User: The target is sporulation protein Cse60 from Clostridium.

Target sequence: MQQIEMNFVIFDEDSVQKGFDEFKVLVESELEIFHDKAIITFYTDDIYITKEFSNYVIALSAAGA

Starting minibinder sequence: SSKAMRKLLKTVKLFKRVVKKKLETEPPSKIRKIFAEAQEIFQKLQDVLNYMLENGPSEEAVKKLIEKLKGFELFSDDDVAALEAIKNSDQ

Backbone model:
């Protein structure tokens, strides 16, 4: 199990949601939305999955800048 | 809200613009380095945000963050000047 927190002050919720929608097709995963952050859980032994997810969300958020 | 939080928000805006600019202008050979540094900066931004949410606003935490950010290759000389201006702002 691999997990990452993404705060909405830094990353807009829409970018996080879009990233999750793409990755849930590839890896069994869950998204929890709180008022200030998202917590994404990936059910995999791939220790790099959160880095790959972060890269994708960073690119999405920067494109909106 | 607080001056410290406003400085953090300005730093986040600058970070996103810089990443966007770099992804648009740099050759493919640089993309991995851009993301590697961007991930480090993201973690530092989030760590300072979490610190201030738990302990209250801190100008010192934001100043230390900005000094650390200046060391990343991602930021041009103009970007470093913008970071310095954020650090020293009265707004």
């Amino acid at each position: 199990m691999q997990q990452i927190e993404m705060n909405f002050v830094i990353f807009d919720e829409d970018s996080v949601q879009k990233g999750f929608d793409e990755f849930k097709v590839l890896v069994e995963s869950e998204l929890e939305i709180f008022h200030d952050k998202a917590i994404i859980t990936f059910y995999t032994d791939d220790i790099y999955i959160t880095k790959e997810f972060s890269n994708y969300v960073i690119a999405l958020s920067a494109a909106g800048a | 809200s607080s001056k410290a939080m406003r400085k953090l928000l300005k730093t986040v805006k600058l970070f996103k613009r810089v990443v966007k600019k770099k992804l648009e202008t740099e050759p493919p050979s640089k993309i991995r380095k851009i993301f590697a540094e961007a991930q480090e900066i993201f973690q530092k931004l989030q760590d300072v945000l979490n610190y201030m949410l738990e302990n209250g606003p801190s100008e010192e935490a934001v100043k230390k963050l900005i000094e650390k950010l200046k060391g990343f290759e991602l930021f041009s000389d103009d970007d470093v000047a913008a970071l310095e201006a954020i650090k020293n702002s009265d707004q």

Expert: All the structures and effects discussed here are computed predictions, untested by experiment.

User: What does F42L, in the binder's second helix, do?

Expert: The predicted effect is strongly negative. Phe42 rests against the target's Met6, Ile10 and Phe11, whereas the leucine candidate cannot be placed reliably. The smaller side chain probably underfills this hydrophobic patch.

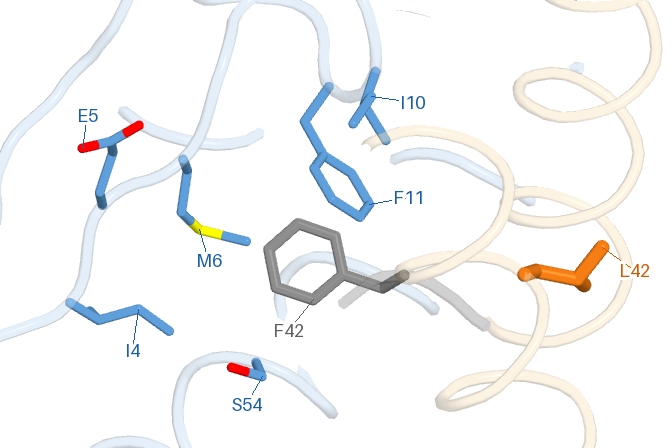
F42L overlaid on the template's pose, with the old side chain gray, the new one orange and target residues, including Met6, Ile10 and Phe11, blue. Here and below, any dashes link polar atoms that lie close in one sampled model; the description keeps to bonds found in a majority of the models.

User: And A38Y, one turn earlier?

Expert: Predicted binding is reduced. Ala38 sits against the target's helical Ile58, and with tyrosine the binding arrangement becomes uncertain, suggesting too little room for a ring.

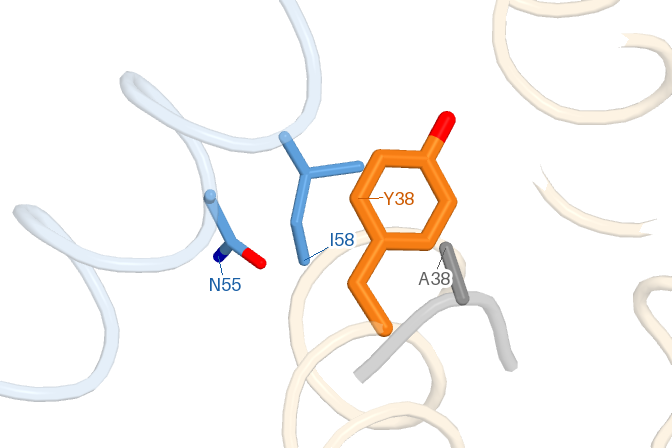
A38Y beside target Asn55 and Ile58.

User: What about R17K, in the first helix?

Expert: Predicted binding is essentially unchanged. Both positively charged side chains only graze the target's Ala65. The starting design remains the template, the best so far, on which each candidate is built.

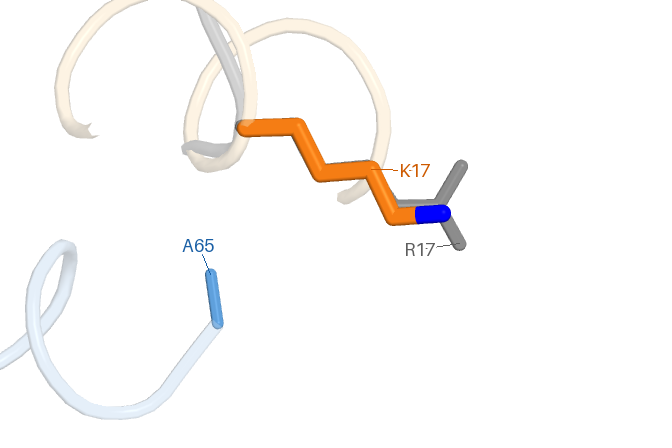
R17K near target Ala65.

User: How does K20Q fare, further along that helix?

Expert: It comes out behind in the prediction. Glutamine touches the target's Ala62 just as lysine does, but binder Gln46 loses its packing against target Asn7. The local contacts offer no clear explanation.

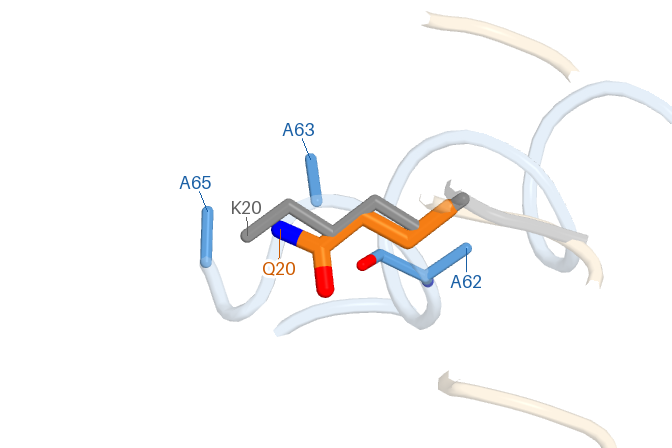
K20Q with target Ala62, Ala63 and Ala65.

User: And K16L, a turn back?

Expert: Predicted affinity holds about steady. Lys16 hydrogen-bonds to the target's Ser61 and Ile10 backbone. Leucine simply leans on Ser61, and binder Phe42 loses contact with Ile10. Nonpolar packing may offset the missing bonds. The template keeps lysine.

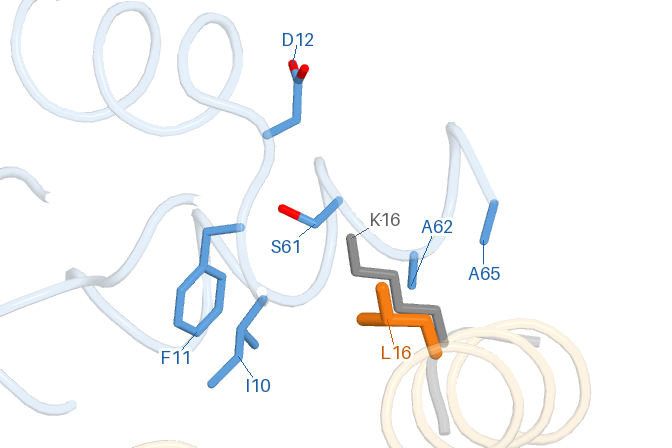
K16L among target Ile10, Phe11 and Ser61.

User: What happens with Q46V, in the second helix?

Expert: Predicted affinity falls. Gln46 hydrogen-bonds to the backbone of the target's strand residues Glu5 and Asn7, and touches Ile10. Valine's side chain cannot form such bonds, which may be why no dependable binding arrangement emerges.

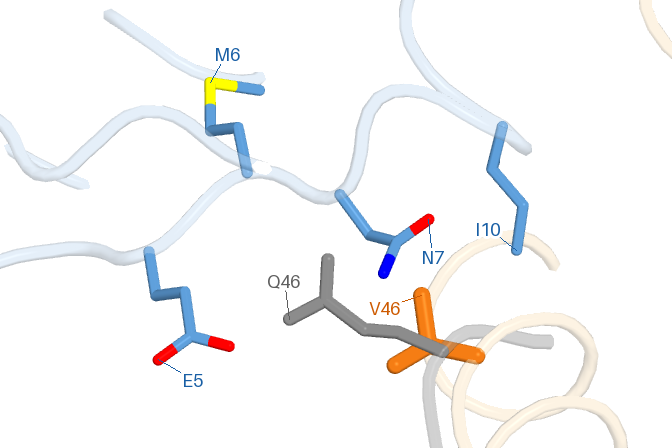
Q46V alongside target Glu5, Met6, Asn7 and Ile10.

User: What about L49W, a turn further on?

Expert: The predicted effect is neutral. Leu49 contacts the target's Asn7, Val9 and Ile10. Tryptophan retains Asn7 and Val9, while binder Lys16 loses its bond to target Ser61. The extra bulk brings no evident benefit.

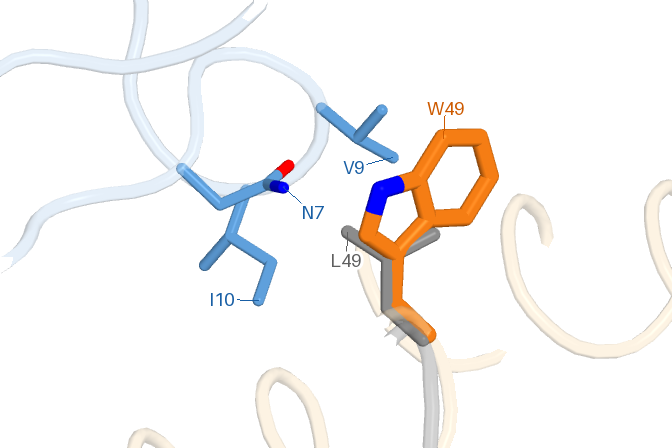
L49W with target Asn7, Val9 and Ile10.

User: How does K16V compare with the template?

Expert: It comes out far behind in the prediction. Lysine's bonds to target Ile10 and Ser61 give way to an unreliable placement of the binder. Since leucine is tolerated, lost bonds alone seem insufficient; valine's shorter reach and poorer fit to helices may matter.

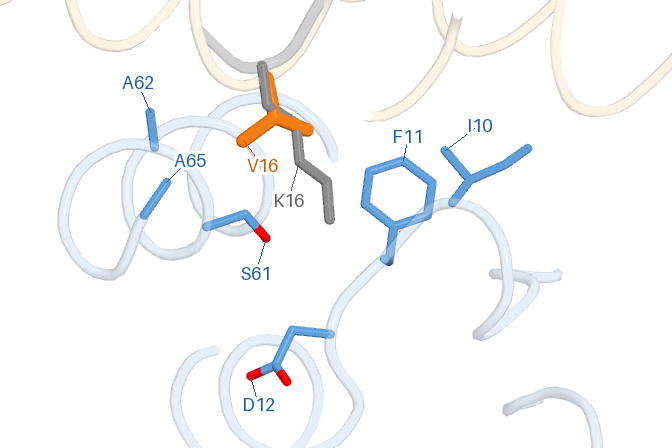
K16V near target Ile10, Ser61 and Ala62.

User: And L49A?

Expert: Predicted binding is improved, making this the template. Of leucine's target contacts, alanine keeps only Val9. Binder Leu8 now also reaches Val9, and binder Asn50 bonds to target Asn7, although Phe42 and Gln46 lose their packing on target Ile10. A small residue may let its neighbors settle more favorably.

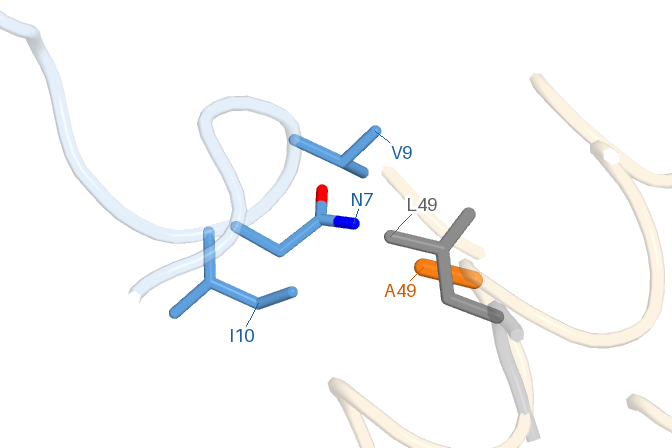
L49A beside target Asn7, Val9 and Ile10.

User: What does L53K do, late in the second helix?

Expert: Predicted affinity rises, and the substitution joins the template. Leu53 scarcely reaches the target's Asn7 and Asp36, whereas lysine lies against Asp36, a loop residue, and forms a salt bridge with it. Binder Phe42 also gains target Ile58. Charge pairing is the likely benefit.

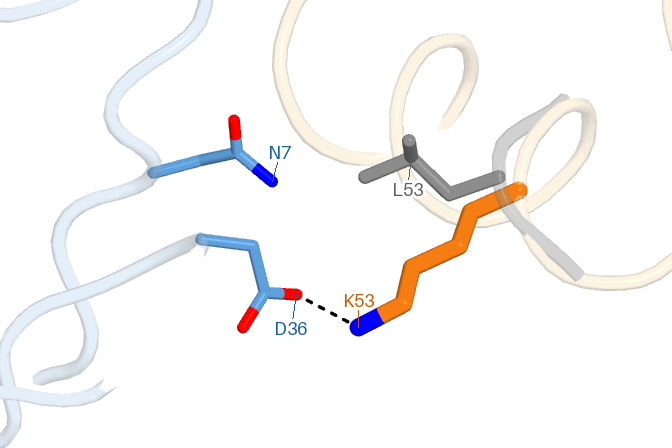
L53K with target Asn7 and Asp36.

User: What about V12I, in the first helix?

Expert: It is computed to be unfavorable. Val12 contacts the target's Ile10; isoleucine adds neighboring Val9, but binder Leu8 loses that same partner. The larger side chain may displace a useful contact.

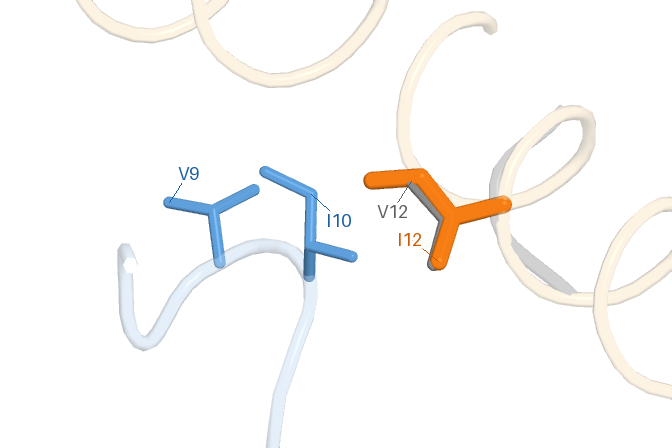
V12I next to target Val9 and Ile10.

User: And V12Y?

Expert: Predicted binding is sharply reduced. Tyrosine keeps target Ile10, bonds to its backbone and reaches Phe11. However, binder Lys16 trades its bonds to Ile10 and Ser61 for simple packing on Ser61, and binder Leu8 shifts from Val9 to Ile10. The ring seems to gain contacts at its neighbors' expense.

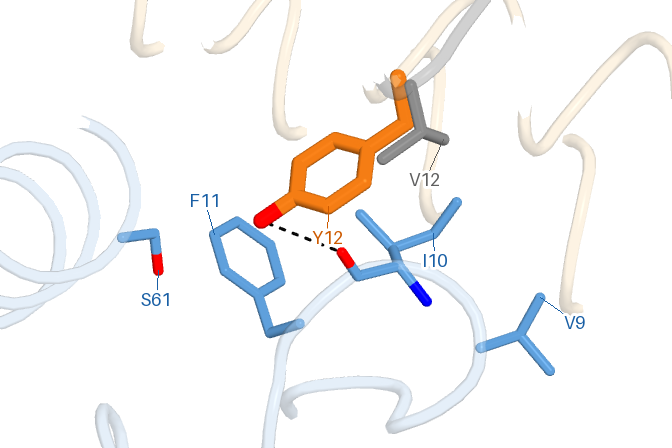
V12Y among target Val9, Ile10, Phe11 and Ser61.

User: How does N50R fare, in the second helix?

Expert: It comes out about level in the prediction. Hydrogen bonds to the target's Glu5 and Asn7 are exchanged for a salt bridge with Glu5, apparently an even trade. Asn50 stays.

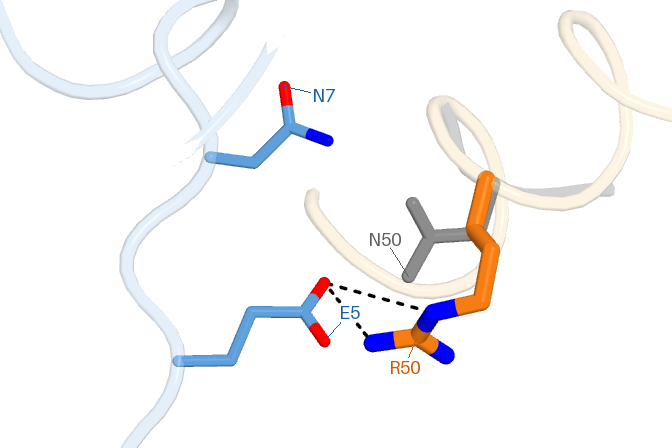
N50R beside target Glu5 and Asn7.

User: What about L8F, early in the first helix?

Expert: The predicted effect is negative. Either side chain touches the target's Val9, but with phenylalanine, binder Ala49 loses Val9 and binder Phe42 loses target Ile58. The ring may nudge the second helix out of position.

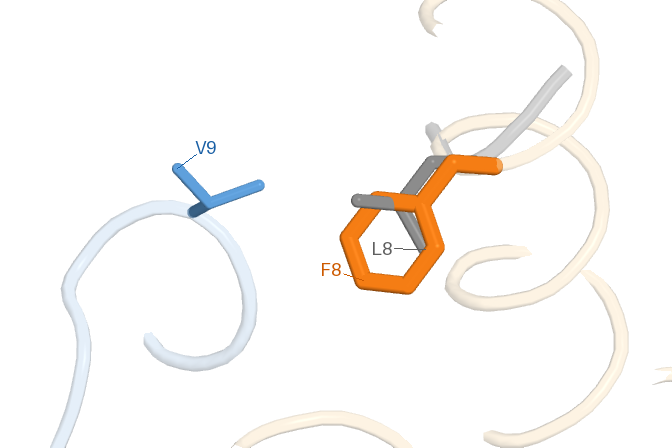
L8F near target Val9.

User: What does K16W do?

Expert: Predicted affinity rises greatly, and this becomes the template. Tryptophan preserves the bond to the target's Ile10 backbone, loses the one to Ser61, and nestles against Ile10, Phe11, Ile58, Ser61 and Ala62. Its indole offers both a hydrogen-bond donor and a broad nonpolar face, which plausibly suits this site between loop and helix.

Elsewhere, binder Lys20, Phe35 and Gln46 gain packing with target Ala65, Ile58 and Met6, respectively, while Val19, Leu23 and Gln46 lose it with target Ala62, Ala59 and Glu5.

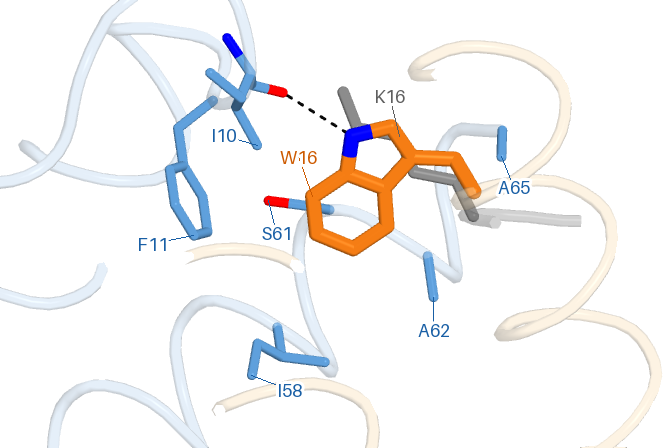
K16W among target Ile10, Phe11, Ile58, Ser61 and Ala62.

User: And Q46F?

Expert: It is computed to be highly unfavorable. Phenylalanine touches the target's Glu5 and Asn7 but forfeits glutamine's bonds to their backbone, along with contacts to Met6 and Ile10. Among other shifts, binder Gln39 lets go of target Lys51. Together with Q46V, this suggests that the strand needs a hydrogen-bonding partner here.

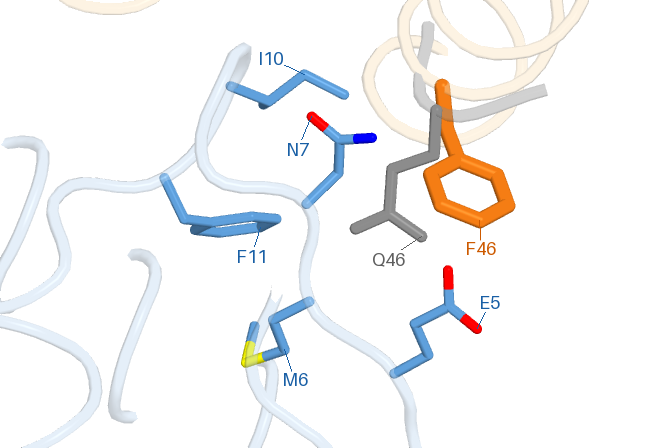
Q46F alongside target Glu5, Met6, Asn7 and Ile10.

User: Which candidate is best overall?

Expert: The one carrying L49A, L53K and K16W, which comes out far ahead of the start in the prediction and has a confidently modelled interface.

Its sequence: SSKAMRKLLKTVKLFWRVVKKKLETEPPSKIRKIFAEAQEIFQKLQDVANYMKENGPSEEAVKKLIEKLKGFELFSDDDVAALEAIKNSDQ

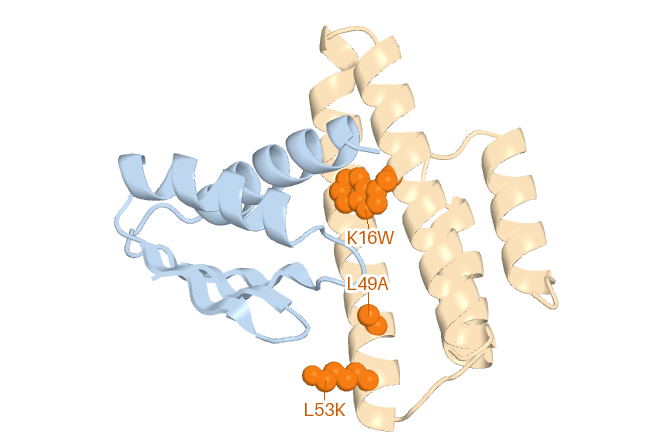
The whole final complex, with the target pale blue, the binder pale orange and side chains that differ from the start as orange spheres.

User: What does this target want from a binder?

Expert: The predictions favor an aromatic core against the target's Ile10–Phe11 loop and the helix around Ile58: tryptophan at binder position 16, which also bonds to the loop's backbone, and phenylalanine at 42. Binder Phe35 and Leu45 add packing and Gln39 adds hydrogen bonds, though no candidate varies them.

Around that core, they favor matched polar groups: binder Gln46 for the backbone of target Glu5 and Asn7, asparagine or arginine at 50 for Glu5, and lysine at 53 for target Asp36. Lysine is also preferred to glutamine at 20.

Elsewhere on the binder, modest size is favored, with leucine at 8, valine at 12 and alanine at 38 and 49. The predictions argue against extra bulk at 8, 12 or 38, valine at 16, leucine at 42 and nonpolar replacements at 46. An added contact is not expected to help automatically, since it can cost a neighbor a more useful one.